Scientist: One glutamate stands out on this target, a DUF4168 domain-containing protein from Flavobacteriales: it sits on a helix and meets all three binding loops of the starting nanobody.

The target is: MKKLFLTLTLALASTALFAQIPSMNSMGIDPGKQTDMLMEQLASKIDMSDEQVAKMTDIHNEFFKAADKIVESGTMEQMNKLMGEKDSKVQSLLSKEDFIKYKEVTKQSTGALLDKMRKKSKE

The starting nanobody is: DVQLVESGGGVVQPGGSLRLSCVASGYTGSRLMMGWYRQAPGKEREKVAHIYSGGNTKYADSAKGRFTISRDESKNTVYLQMNSLRPEDTAAYYCRAWRFSKQESYWGQGTLVTVSS

Here is the predicted structure of the unmutated complex.
Amino acid sequence: MKKLFLTLTLALASTALFAQIPSMNSMGIDPGKQTDMLMEQLASKIDMSDEQVAKMTDIHNEFFKAADKIVESGTMEQMNKLMGEKDSKVQSLLSKEDFIKYKEVTKQSTGALLDKMRKKSKE
Amino acid sequence: DVQLVESGGGVVQPGGSLRLSCVASGYTGSRLMMGWYRQAPGKEREKVAHIYSGGNTKYADSAKGRFTISRDESKNTVYLQMNSLRPEDTAAYYCRAWRFSKQESYWGQGTLVTVSS
């Protein structure tokens, strides 16, 4: 009984190795770990298909990578746009009930990013 | 080259207990999430239990209250304690390890559990 359950391996080897240090320090965690923490919280509350998990993971890998750059050298307007684009993508993947849970789970991390943007603008 | 090796399967009477083990090796970096899946003859593979990197667990309805997933960090091993076994628990049991951010997923070769009626 061998080879019947070979893993489906997607060779998405690109990682956020160049994540901006200030954004990582603001959360103390690199973008890939931020995605893992969020996805674990979501998986404990929402039943997602394998396809939903893969797409949600991609969305958040890109989101945390971009958010790090915007905290380092961007504007509040850019951050708000990034958050809105992320929410639109997630909303298209989840049911209405699950999207409500998603927004509750992400509320605190969203607030932390906005607070970091405010602190940077005063420096 | 992540490898998962399951053990602890066997033949047991209804109402009996088994403990499955899955030893993980060959990976680096942060802790993988781990889980148990099973496939009975002629059926689709199904989730049994997950343990996340922070220690939270989630169970399929069929396992809830009878099965317990746990992890020994010092041995890189995840366990599935199966109590009150029933004939419908007869299946090949597979260990899975994964990480969301890199979309890595690894499977063991399986261990057979037979619950004779």

Colleague: That is target E40, numbering sequentially along each chain rather than by an antibody scheme. The structures and binding effects we discuss all come from prediction, not measurement.

Scientist: In the binder, Y52 of CDR2 rests against target E40 and A43. F100 of CDR3 lies against target M39, E40 and V53, and its backbone hydrogen-bonds to D36. Is it correct to say that Y52H/F100N outperforms the starting design?

Colleague: No, it is predicted to underperform badly, with no reliable binding pose. Smaller, more polar side chains probably sacrifice packing, though either mutation could be responsible.

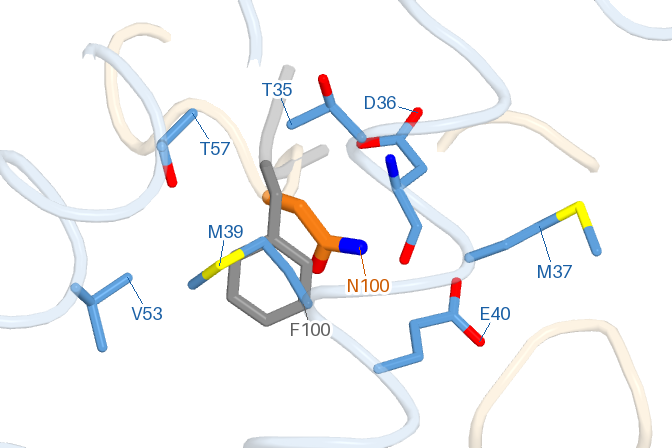
F100N is overlaid on the earlier pose near target M39, E40 and V53, with the old side chain gray, the new one orange and target residues blue. Only one of the repeated predictions is pictured each time, with dashes for its possible hydrogen bonds; the text goes by what most predictions agree on, which may be fewer bonds.

Scientist: Briefly, what does F100M alone do to binding, replacing that ring against target M39, E40 and V53?

Colleague: It impairs predicted binding severely, again leaving the pose uncertain. Methionine is hydrophobic but flexible, so this patch may need a flat, rigid ring.

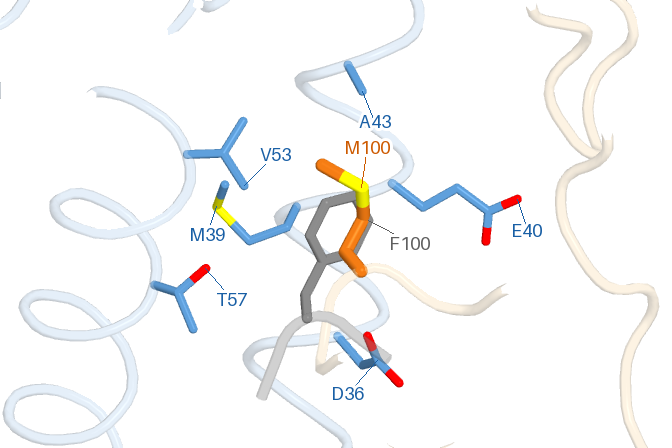
F100M is shown near target M39, E40 and V53.

Scientist: Binder Y52 touches target E40 and A43, while K102 in CDR3 has no stable partner. True or false: Y52F/K102R strengthens binding.

Colleague: False; predicted binding is essentially unchanged. The pose shifts, F52 keeps those contacts and adds target S44, and R102 stays unengaged. The tyrosine hydroxyl seems dispensable here.

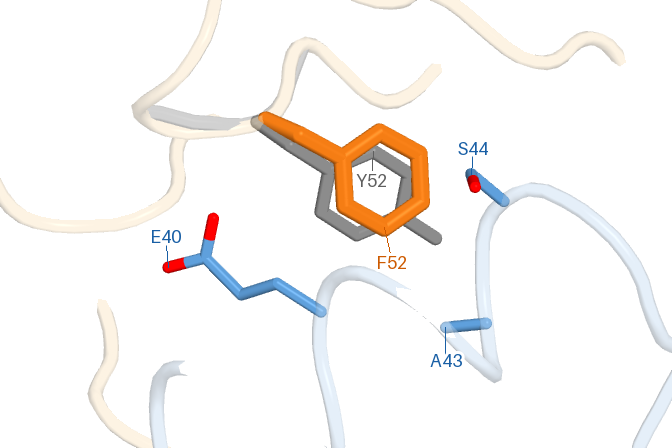
Y52F is shown by target E40, A43 and S44, with the old binder overlaid on the new pose.

Scientist: Binder K58 in CDR2 forms a salt bridge with target D47, touches S44 and hydrogen-bonds to the A43 backbone. S105 in CDR3 makes no lasting contact. Does K58V/S105Y weaken or strengthen binding?

Colleague: Neither; computed binding is steady. V58 only grazes target S44, but the binder shifts: its Y105 meets target V53, its Q103 meets target T57, and its R96 pairs with target D50. These gains may offset the lost lysine contacts.

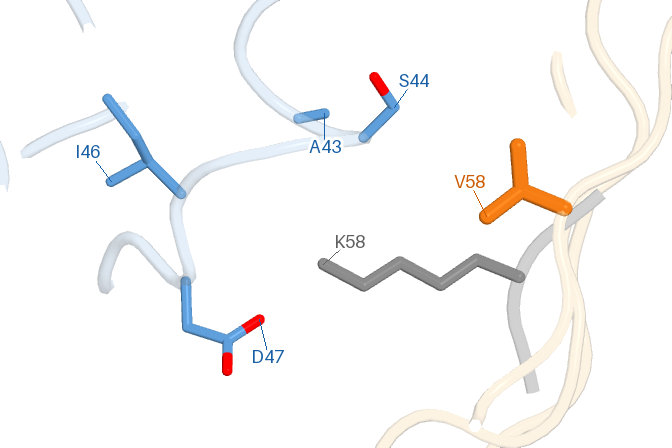
K58V is shown near target A43, S44, I46 and D47.

Scientist: Binder R31 in CDR1 has no steady partner, and Y52 still lies against target E40 and A43. Is it correct that R31K/Y52F outperforms the starting design?

Colleague: No, predicted performance is on par. K31 is also unengaged, and F52 again adds target S44. Both mutations are conservative, which may be why little changes.

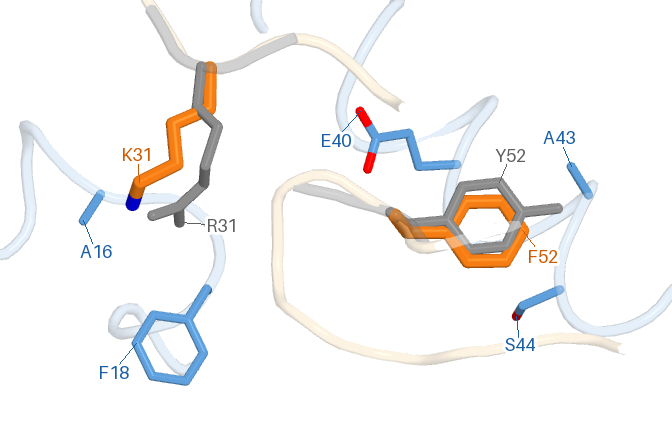
R31K/Y52F is shown with target residues including E40, A43 and S44, with the old binder overlaid on the new pose.

Scientist: Binder R99 in CDR3 leans on target D36. Pairing its mutation with the same change beside target E40 and A43, what does Y52F/R99I do to binding?

Colleague: It improves predicted binding, and this candidate becomes the current lead. In a shifted pose, F52 adds target S44, I99 only brushes target D36, and binder Q103 gains packing against target A54 and T57. Since earlier Y52F candidates are level, R99I may help the loop settle, but it is not tested alone.

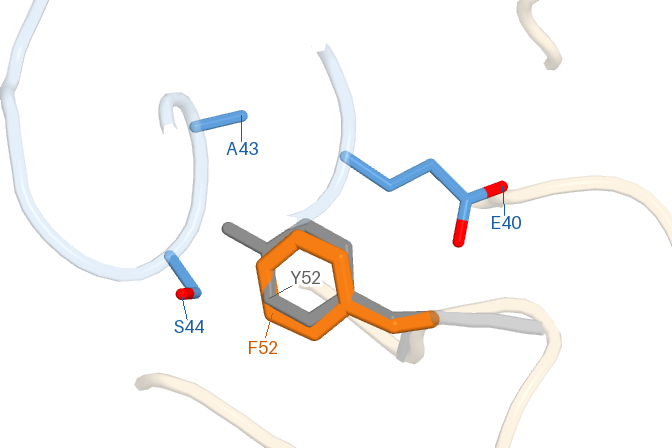
Y52F is shown against target E40, A43 and S44, with the old binder overlaid on the new pose.

Scientist: In this lead, M33 of CDR1 contacts target E40 and A43. True or false: M33V strengthens binding.

Colleague: True, modelled binding improves, and V33 is carried forward. It touches only target E40, and the pose shifts. A compact side chain may let the neighboring loops fit the helix better.

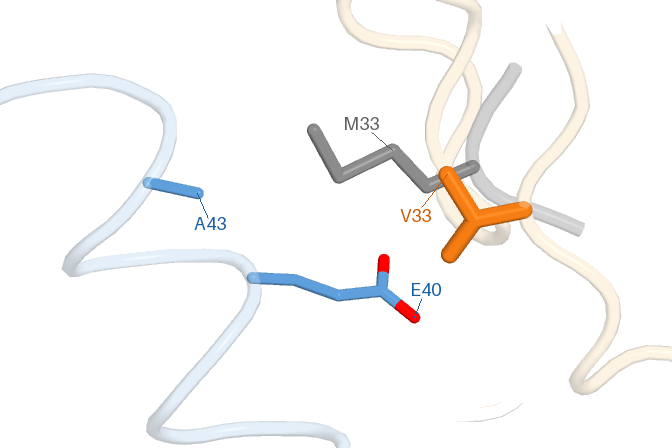
M33V is shown beside target E40 and A43.

Scientist: Binder F52 covers target E40, A43 and S44. S101 in CDR3 nestles against target G32 and T35, hydrogen-bonding to G32, D36 and N61. Does F52A/S101R weaken or strengthen binding?

Colleague: It weakens predicted binding greatly. A52 reaches only target E40. R101 gains a salt bridge to target D36 but loses T35 and N61. Despite some new contacts elsewhere, binder S53, K58 and F100 lose hydrogen bonds involving backbone atoms. Removing a ring and crowding a tight site could both contribute.

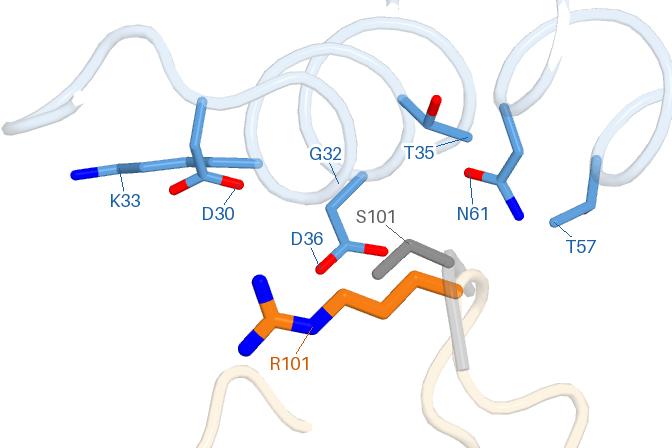
S101R is shown among target G32, T35, D36 and N61.

Scientist: Binder Q103 in CDR3 touches target T57 and hydrogen-bonds to D58 and the A54 backbone, while binder R31 has no stable contact. Is it correct that R31F/Q103G outperforms the current lead?

Colleague: No, it is expected to fall far short, and no dependable pose emerges. Glycine removes the bonding amide and may loosen the loop, though F31 could share the blame.

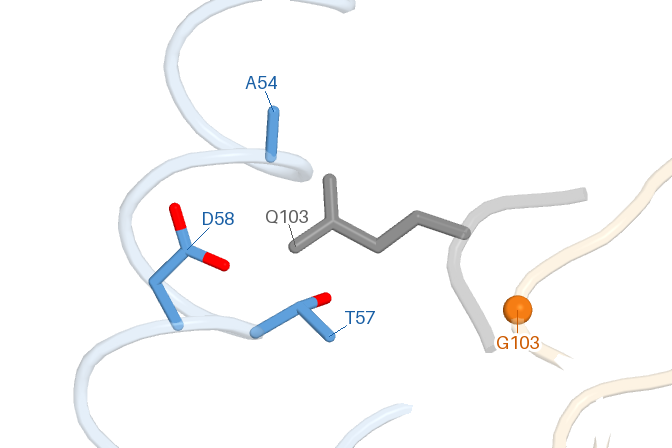
Q103G is overlaid on the earlier pose near target A54, T57 and D58.

Scientist: Binder F100 still contacts target M39, E40 and V53, with its backbone bonded to D36. Briefly, F100Y and binding?

Colleague: It improves in the prediction, so Y100 joins the lead. The ring keeps the same packing partners, while the backbone bond drops out. A hydroxyl may suit this partly polar patch, but the contacts do not explain the gain.

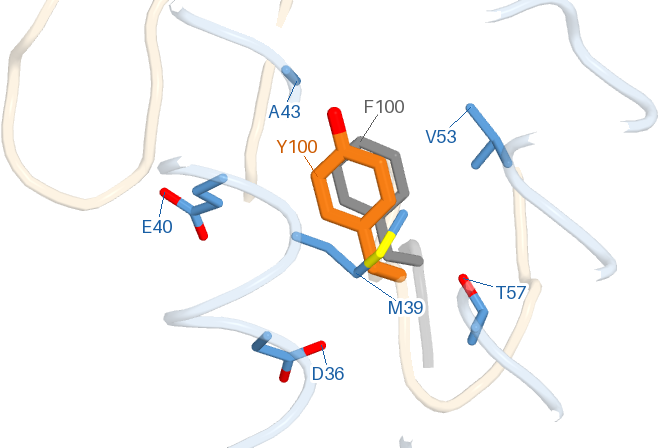
F100Y is shown near target D36, M39, E40 and V53.

Scientist: True or false: Y100K, replacing that tyrosine against target M39, E40 and V53, strengthens binding.

Colleague: False; predicted binding gets much weaker, with no trustworthy pose. Even beside acidic target residues, a positive charge apparently cannot substitute for the ring.

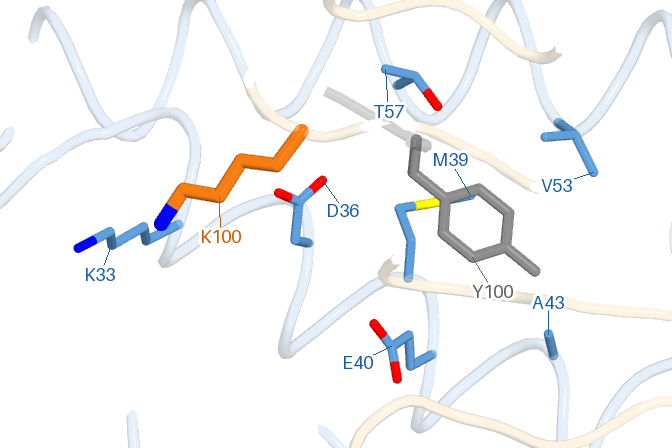
Y100K is overlaid on the earlier pose near target D36, M39, E40 and V53.

Scientist: R31M/Y100F changes the binder's unengaged arginine and the same ring on target M39, E40 and V53. Does it weaken or strengthen binding?

Colleague: It weakens computed binding sharply. M31 finds no steady partner, F100 regains the backbone bond to target D36, and binder S101 loses its bond to target G32. Undoing the favorable tyrosine probably contributes.

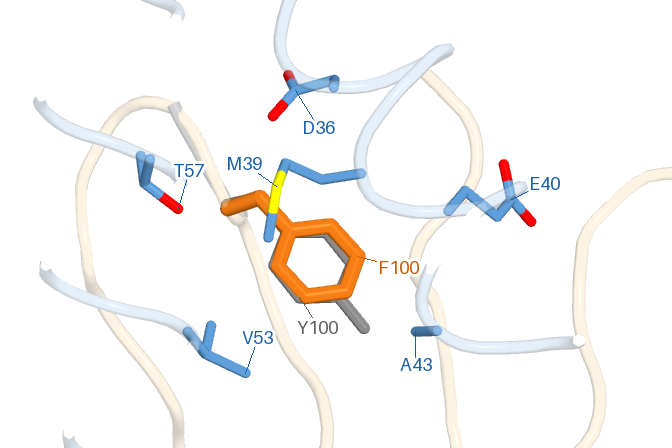
Y100F is shown near target D36, M39, E40 and V53.

Scientist: Is it correct that R31M alone, at a position with no lasting target contact, outperforms the current lead?

Colleague: No, the two are predicted to be on par. M31 remains unengaged, which suggests the preceding loss comes from Y100F or the combination.

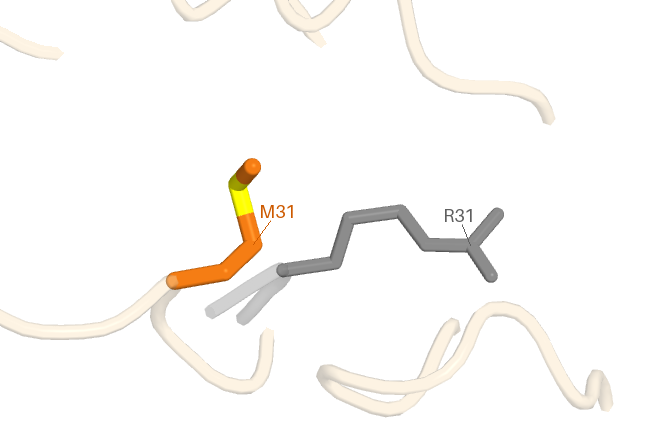
R31M is shown with no target residue close enough to draw.

Scientist: Neither R31 nor S105 of the binder holds on to the target. In short, how does R31M/S105N affect binding?

Colleague: It has no appreciable predicted effect. Neither replacement makes a stable contact, so both probably lie outside the working interface.

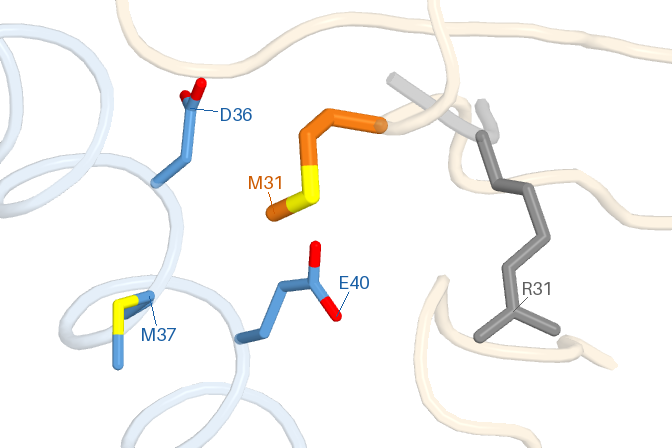
R31M is shown with target D36, M37 and E40, with the old binder overlaid on the new pose.

Scientist: Binder Y100 rests on target M39, E40 and V53, while binder K102 lacks a regular partner. True or false: Y100F/K102R strengthens binding.

Colleague: False; modelled binding gets weaker. The pose shifts, F100 keeps the packing and adds a backbone bond to target D36, and R102 stays free. The missing hydroxyl is again the likely cost.

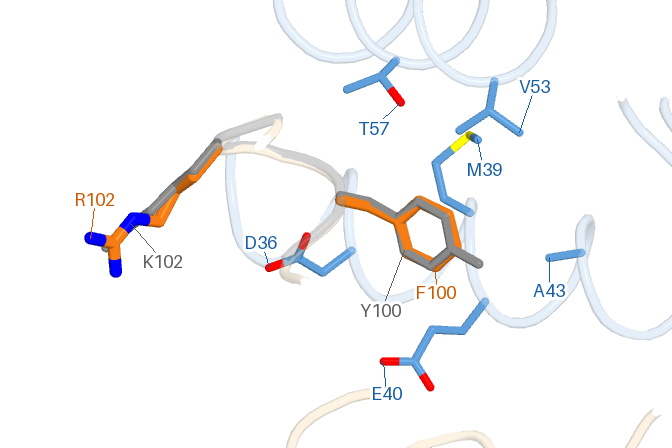
Y100F/K102R is shown with target D36, M39, E40 and V53.

Scientist: Binder S53 in CDR2 hydrogen-bonds to target E40 through both backbone and side chain. E104 in CDR3 has no steady contact. Does S53T/E104L weaken or strengthen binding?

Colleague: It strengthens predicted binding, and both mutations enter the lead. T53 keeps those bonds and adds packing against target E40, plausibly through its extra methyl group. L104 has no stable partner, though removing a negative charge could ease repulsion from this acidic site. Their contributions cannot be separated.

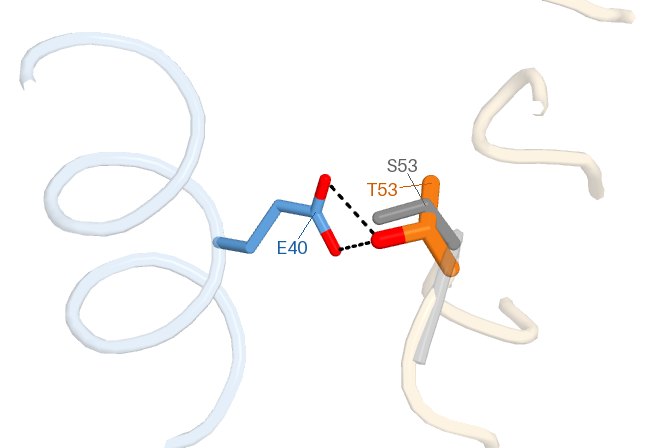
S53T is shown beside target E40.

Scientist: Binder Y100 now has a backbone bond to target D36 alongside its packing on M39, E40 and V53, and binder R31 remains free. Is it correct that R31M/Y100F outperforms this lead?

Colleague: No, it is predicted to underperform by a wide margin. F100 keeps the packing without that bond, M31 stays unengaged, and binder R96 gains a salt bridge to target D50. Tyrosine is favored whichever ring has the backbone bond, so that bond seems not to explain the preference.

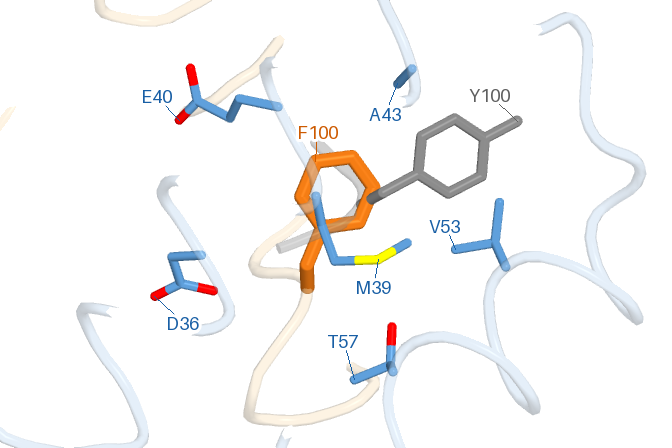
Y100F is shown among target D36, M39, E40 and V53.

Scientist: Binder I99 just brushes target D36, while binder S101 fits against target G32 and T35 and bonds to G32, D36 and N61. Briefly, I99F/S101A and binding?

Colleague: The pair impairs predicted binding. F99 still only grazes target D36. A101 keeps the packing and its own backbone bonds, but the serine's other bonds to target G32 and D36 disappear, as does the bond from binder Q103 to target A54. Losing the hydroxyl is a plausible cause, although F99 may contribute.

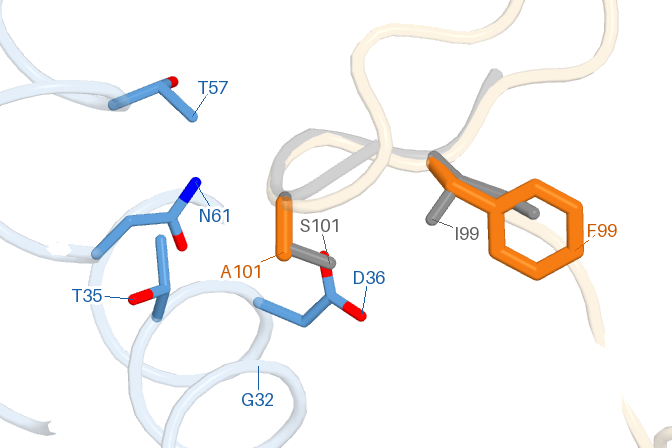
I99F/S101A is shown with target G32, T35, D36 and N61.

Scientist: Which candidate comes out best overall?

Colleague: The one carrying M33V/Y52F/S53T/R99I/F100Y/E104L. It is predicted to bind far better than the start, with a confidently modelled interface.

Its sequence is: DVQLVESGGGVVQPGGSLRLSCVASGYTGSRLVMGWYRQAPGKEREKVAHIFTGGNTKYADSAKGRFTISRDESKNTVYLQMNSLRPEDTAAYYCRAWIYSKQLSYWGQGTLVTVSS

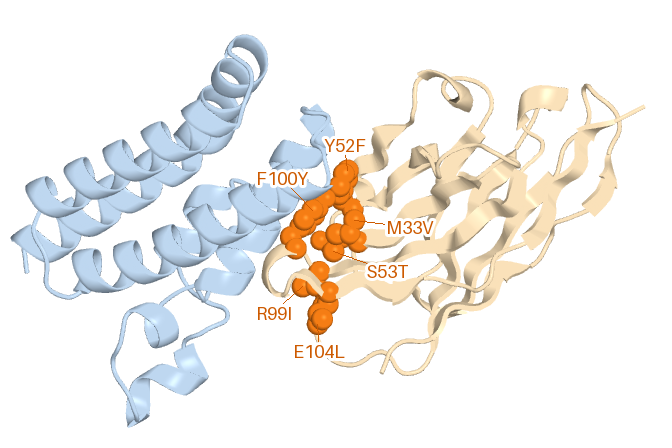
The final complex shows the target in pale blue and the binder in pale orange, with side chains that differ from the start as orange spheres.

Scientist: So what does this target want from a binder?

Colleague: The predictions favor close packing and neutral hydrogen-bonding groups around its acidic helical surface. Target E40 is surrounded by the binder's compact V33, aromatic F52, hydroxyl-bearing T53 and Y100, whose ring also covers target M39 and V53. Position 100 shows the clearest preference: tyrosine beats phenylalanine, while methionine and lysine fare far worse.

They also favor keeping the binder's small, polar S101 against target G32, D36 and N61, and its Q103 amide toward target A54 and D58, though that evidence comes from paired mutations, as does the support for F52, T53, I99 and L104. Binder K58 supplies a salt bridge to target D47, whose loss may be offset elsewhere. Binder positions 31, 102 and 105 appear to tolerate some change without gain.

The changes to avoid are those that strip the rings or disturb the hydrogen bonds of CDR3. Positive charge is no shortcut on this acidic site: candidates with lysine at binder position 100 or arginine at 101 are both predicted to bind much more weakly.